Engineer: This site has a methionine on a loop, right beside the lysine that carries biotin. The target is the biotin carboxyl carrier protein of acetyl-CoA carboxylase from Actinomycetes, and the design is an 88-residue minibinder.

Target sequence: MSHQVTSPLPGVFYRKPGPDKDPYVQEGDHVEAGQTIGVVEIMKQFSEVKTEVSGNLVKFEVSDSGTVNPGDVIAVIEEKQ

Starting binder: SERMLRLRIRQLLAEVFAKYPVPRDIQRQLFRIFISAGHYVQALSDPGEKRAVEAEFRDFLAAFFGGYYGMSEAEVDELHRRTVEIVN

How do they meet?

Analyst: The structures and binding effects here are model predictions, so experiments might show something different. The binder's second and third helices meet that methionine, the target's M43, and its neighbours I42, K44 and Q45. They also reach the target's S47, its loop of P8, L9 and P10, and P70 on another loop. Each variant is compared with the baseline, the best design so far.

Engineer: The binder's L30, on helix 2, has no steady contact with the target. What does L30→V do?

Analyst: It is predicted to stabilize the complex and joins the baseline. V30 just grazes the target's L9, and the binder's S36 loses its hydrogen bond to the target's Q45. Those contacts hardly explain the gain, though a smaller side chain may let the helices settle differently.

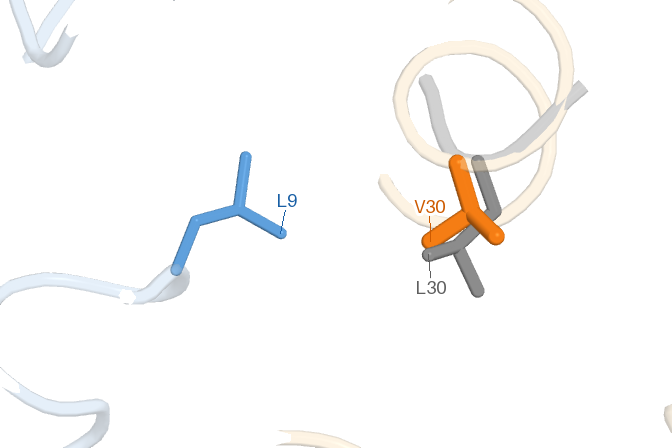
L30→V beside the target's L9, with the old side chain gray, the new one orange and the target blue. Each close-up shows one of several predicted models, with close polar atoms joined by dashes; the text goes by what most predictions agree on, which may be fewer bonds.

Engineer: On the same helix, R32 rests against the target's Q45. What about R32→N?

Analyst: The variant is about as likely to bind, by the model, so R32 stays. Asparagine also lies against Q45, suggesting that this contact requires neither arginine's length nor its charge.

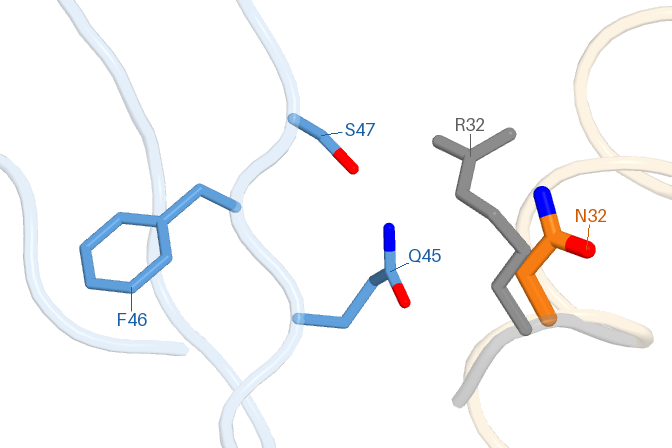
R32→N with the target's Q45, F46 and S47.

Engineer: And F57→Y, on helix 3, where the phenylalanine touches the target's M43?

Analyst: That is predicted to destabilize the complex, and F57 is kept. Tyrosine still meets M43, but the binder's S36 trades its baseline hydrogen bond to the M43 backbone for one to the target's Q45. The added hydroxyl may sit poorly in these nonpolar surroundings.

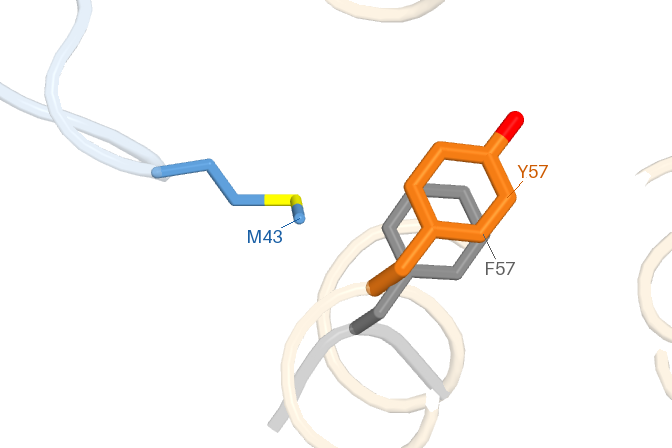
F57→Y next to the target's M43.

Engineer: Back at the arginine lying against the target's Q45, how does R32→Q fare?

Analyst: Predicted stability is essentially unchanged, and the baseline stands. Glutamine only brushes Q45, while the binder's S36 gains a hydrogen bond to that residue. The two changes may offset each other.

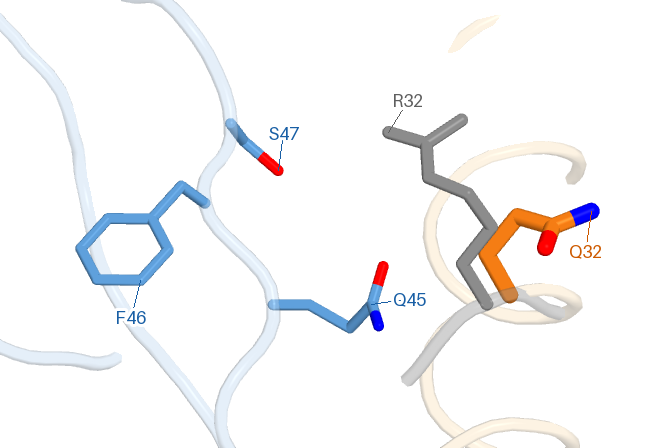
R32→Q alongside the target's Q45, F46 and S47.

Engineer: F60, on helix 3, sits against the target's P10 and I42. What happens with F60→V?

Analyst: The design is far less likely to bind, by the model, so F60 remains. Valine touches the target's I42 and M43 but not P10, and the binder's S36 loses its bond to the M43 backbone. Valine is probably too small to span the surface that the ring covers.

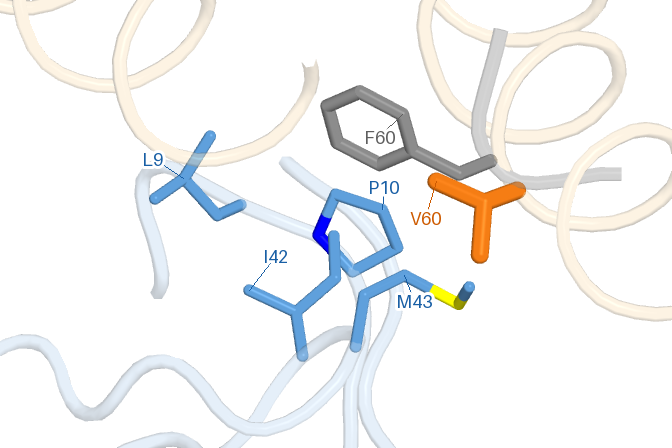
F60→V among the target's L9, P10, I42 and M43.

Engineer: One turn along, the binder's F64 lies on the target's L9 and P10. What about F64→W?

Analyst: It is predicted to destabilize the complex severely and is dropped. The model cannot place this variant with confidence, so there are no contacts to interpret. The double ring may be too bulky here.

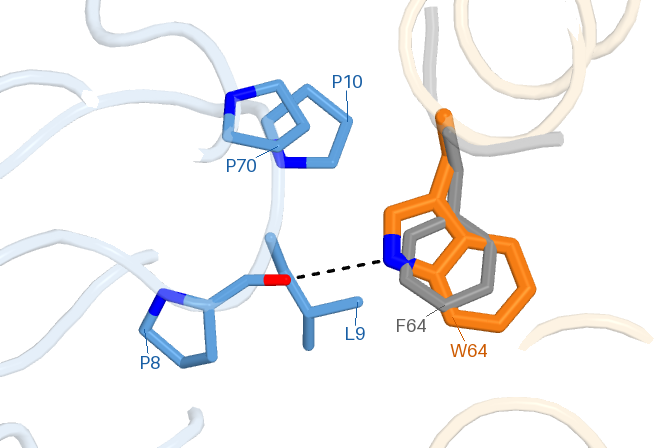
F64→W with the target's P8, L9, P10 and P70.

Engineer: Q29, on helix 2, touches the target's L9 and hydrogen-bonds to its S47. What does Q29→E do?

Analyst: By the model, this variant is more likely to bind, and E29 is carried forward. Glutamate keeps the S47 bond and gives up the L9 contact. Its charged carboxylate is plausibly a better acceptor for the serine hydroxyl than the neutral amide.

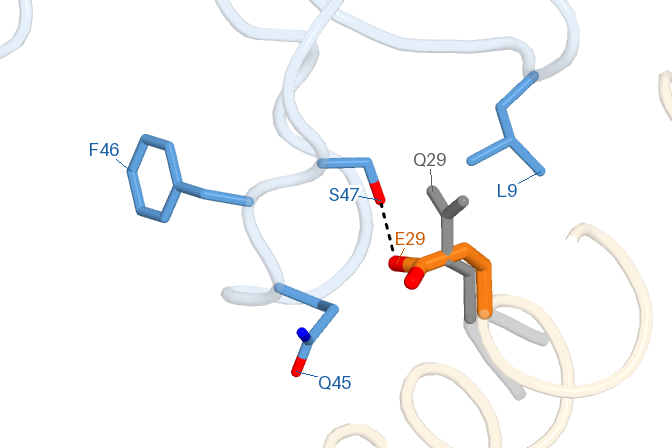
Q29→E near the target's L9, Q45, F46 and S47.

Engineer: Y68, on helix 3, leans on the target's P70. How does Y68→F compare?

Analyst: The model sees no real difference, so the baseline keeps tyrosine. Phenylalanine also rests on P70, which suggests that the hydroxyl contributes little.

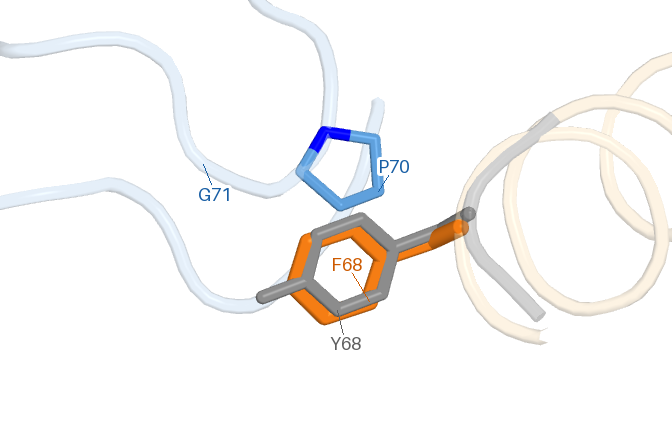
Y68→F beside the target's P70 and G71.

Engineer: And Y68→A, which removes the ring lying against that proline?

Analyst: This mutation is predicted to stabilize the complex, and it enters the baseline. Alanine still reaches P70 with just a methyl group. A compact side chain may allow a more comfortable approach than either ring does.

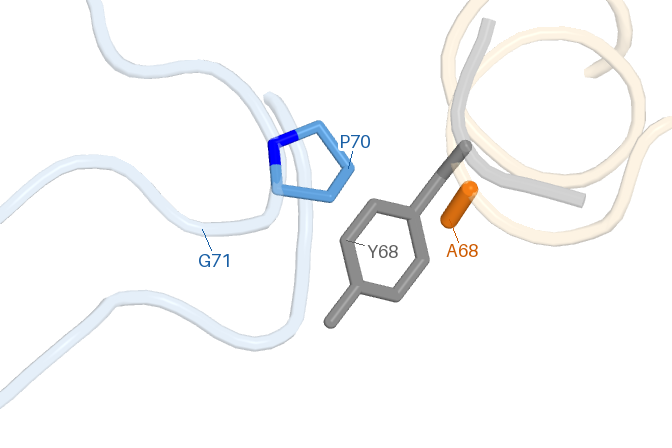
Y68→A beside the target's P70 and G71.

Engineer: With alanine now touching the target's P70, what follows from A68→K?

Analyst: Binding becomes less likely, by the model, and A68 stays. Lysine touches P70 too, so the contact alone doesn't explain it. A long, charged chain probably suits this nonpolar spot less well than a methyl group.

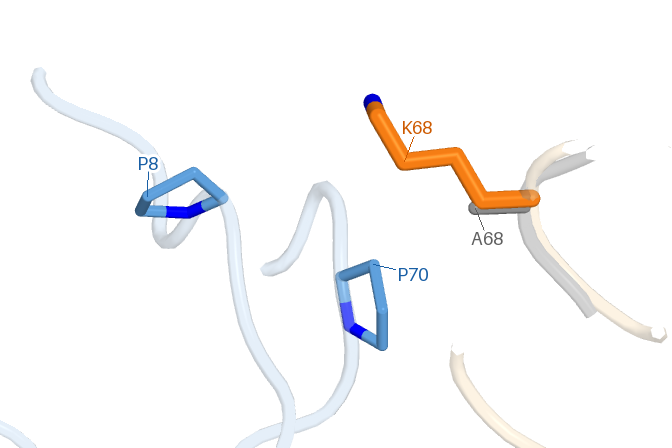
A68→K with the target's P8 and P70.

Engineer: What about F60→W, where the binder's phenylalanine bridges the target's P10 and I42?

Analyst: It is predicted to destabilize the complex and is not kept. Tryptophan holds both contacts, adds the target's L9 and M43, and hydrogen-bonds to the P10 backbone. The binder's E56 also gains a salt bridge with the target's K44. However, the binder's E29 loses its bond to the target's S47, and the binder's R32 and I33 come away from Q45. The larger ring seems to gain local contacts at the expense of helix 2.

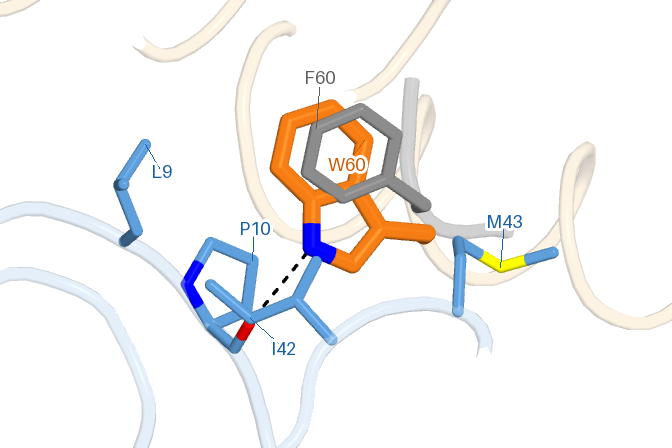
F60→W among the target's L9, P10, I42 and M43.

Engineer: F64→Y adds a hydroxyl to the ring on the target's L9 and P10. What is the result?

Analyst: The variant is less likely to bind, by the model, leaving F64 in place. Tyrosine touches the same residues, so the contacts offer no explanation. Its hydroxyl may be crowded, or shielded from water without a bonding partner.

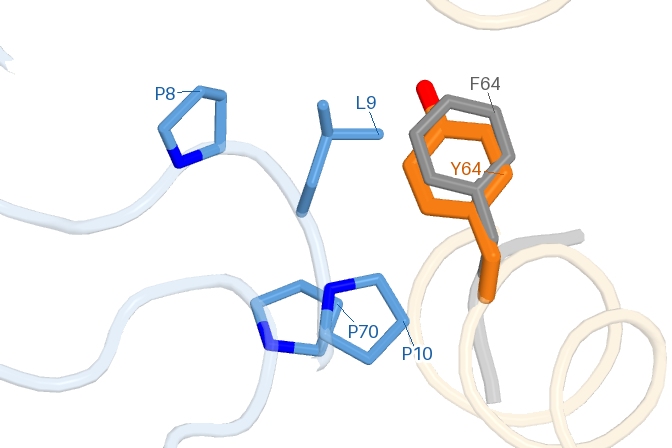
F64→Y with the target's P8, L9, P10 and P70.

Engineer: A37, on helix 2, sits against the target's M43. How does A37→M do?

Analyst: Methionine is predicted to destabilize the complex, so alanine is retained. M37 still meets the target's M43, and the binder's S36 picks up contact with the target's Q45. The longer side chain may take up room that M43 needs.

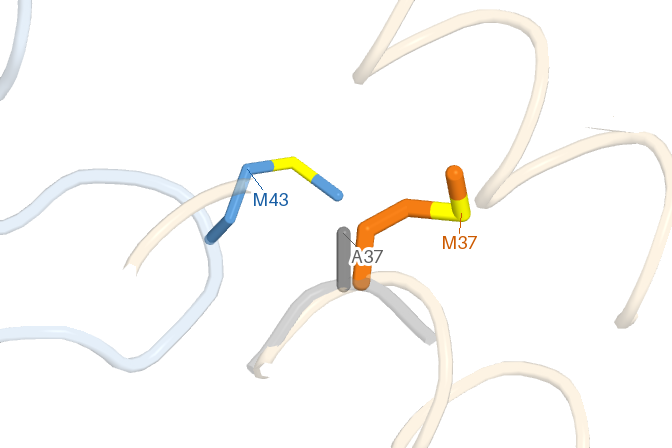
A37→M next to the target's M43.

Engineer: The baseline now includes E29 and A68, with F64 still on the target's L9 and P10. What does F64→W do in this setting?

Analyst: Again the design is much less likely to bind, by the model, and F64 stays. As before, no reliable arrangement emerges. Together with the tyrosine result, this suggests little room for anything larger than phenylalanine.

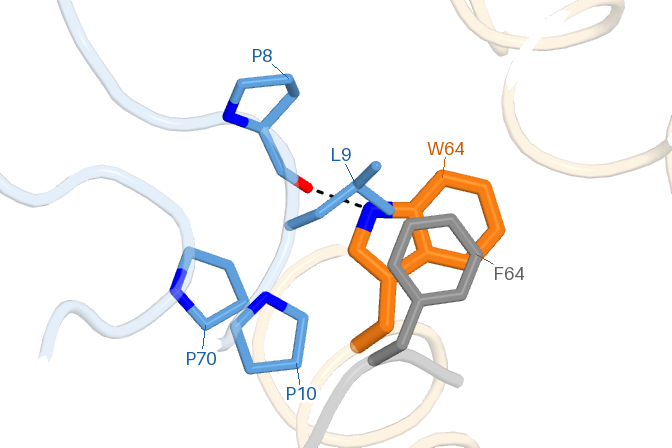
F64→W near the target's P8, L9, P10 and P70.

Engineer: And R32→K, at the binder's arginine against the target's Q45?

Analyst: Lysine is predicted to stabilize the complex and becomes part of the baseline. It keeps the Q45 contact, while the binder's Y40 gains one with the target's M43. Charge alone is an unlikely cause, since arginine does no better than the neutral amides. Lysine's slim, flexible chain may help helix 2 settle against the loop.

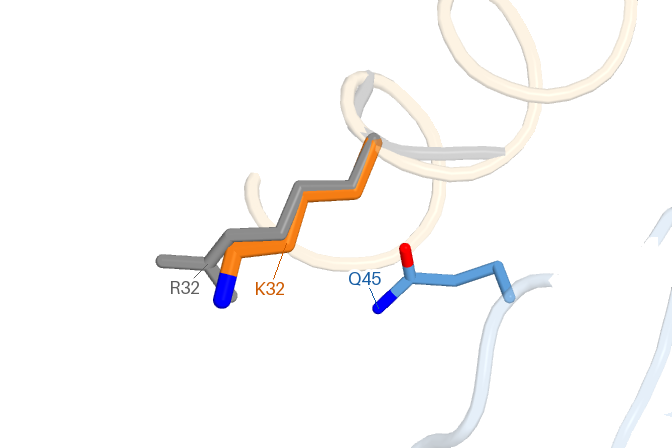
R32→K beside the target's Q45.

Engineer: F60→R puts a charged chain where the ring meets the target's P10 and I42. What happens?

Analyst: By the model, the variant is less likely to bind, so it is set aside. Arginine touches the target's G11 and I42 but loses P10. Its long chain may replace some of the nonpolar contact, without matching the ring's fit against proline.

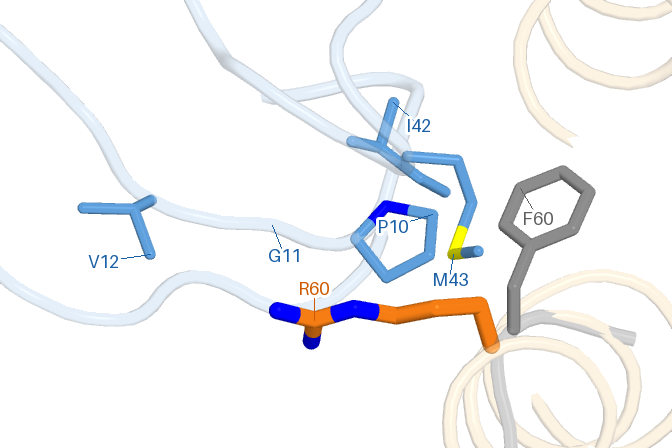
R60 replacing F60 (F60→R) among the target's P10, G11, V12, I42 and M43.

Engineer: V53, on helix 3, makes only glancing contact with the target's M43. What about V53→L?

Analyst: It is predicted to destabilize the complex greatly, and V53 remains. Leucine makes fuller contact with M43, but the binder's Y40 loses its own. The extra bulk may push the methionine out of a favorable position.

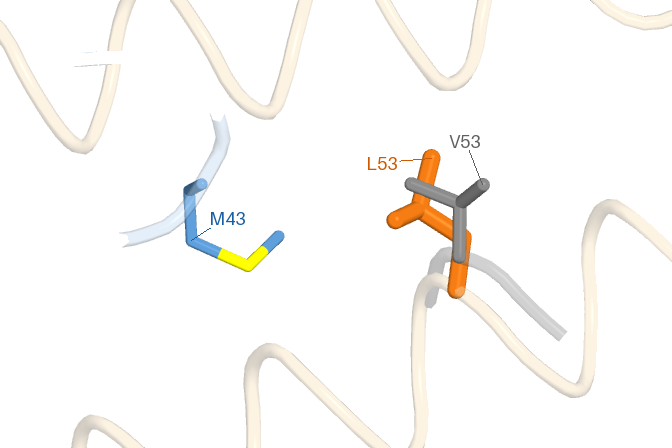
V53→L next to the target's M43.

Engineer: S36, on helix 2, hydrogen-bonds to the backbone of the target's M43. What does S36→I do?

Analyst: That variant is far less likely to bind, by the model, so serine stays. Isoleucine rests on the target's Q45 instead, and the binder's Y40 loses contact with M43. The likely cost is the missing hydroxyl, combined with branched bulk close to the target's backbone.

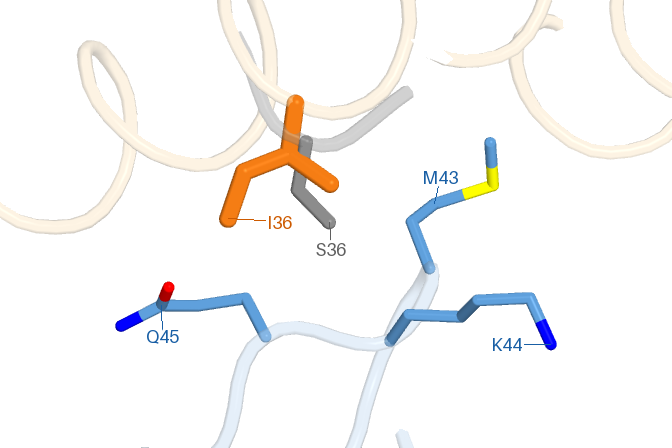
S36→I with the target's M43, K44 and Q45.

Engineer: Which design ranks highest overall?

Analyst: The one carrying Q29→E + L30→V + R32→K + Y68→A. It is far more likely to bind than the starting design, by the model, and its interface is predicted with confidence.

Its sequence is: SERMLRLRIRQLLAEVFAKYPVPRDIQREVFKIFISAGHYVQALSDPGEKRAVEAEFRDFLAAFFGGAYGMSEAEVDELHRRTVEIVN

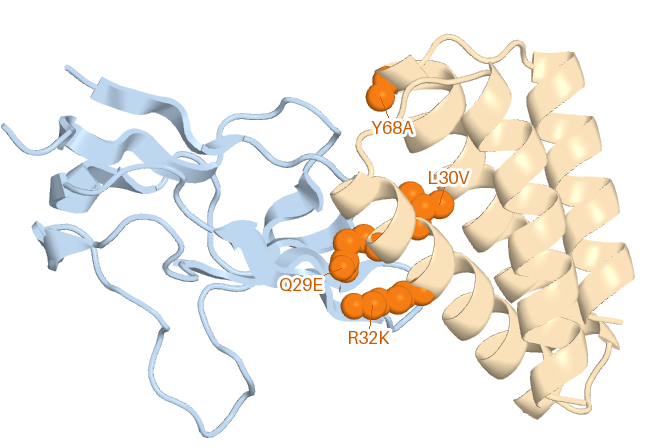
The whole final complex, with the target pale blue, the binder pale orange and the side chains that differ from the start as orange spheres.

Engineer: So what does this target want from a binder?

Analyst: The predictions favor a roomy, largely nonpolar cradle for the target's M43, formed by the binder's I33, A37, Y40, E56 and F57, with S36 hydrogen-bonding to the methionine's backbone. I33 also reaches the target's L9, I42 and Q45, and Y40 its K44.

Over the target's P8 to P10 loop, they favor phenylalanine at binder positions 60 and 64, flanked by I26 and A63. Elsewhere on the binder, they prefer glutamate at 29 for the target's S47, valine at 30 near its L9, lysine at 32 against its Q45, and alanine at 68 against its P70.

They argue against extra bulk at binder positions 37 and 53, isoleucine at 36, ring hydroxyls at 57 and 64, tryptophan at 60 or 64, a small or charged residue at 60, and lysine at 68. On this surface, the predictions favor a side chain that fits and preserves its neighbours' contacts over one that simply touches more of the target.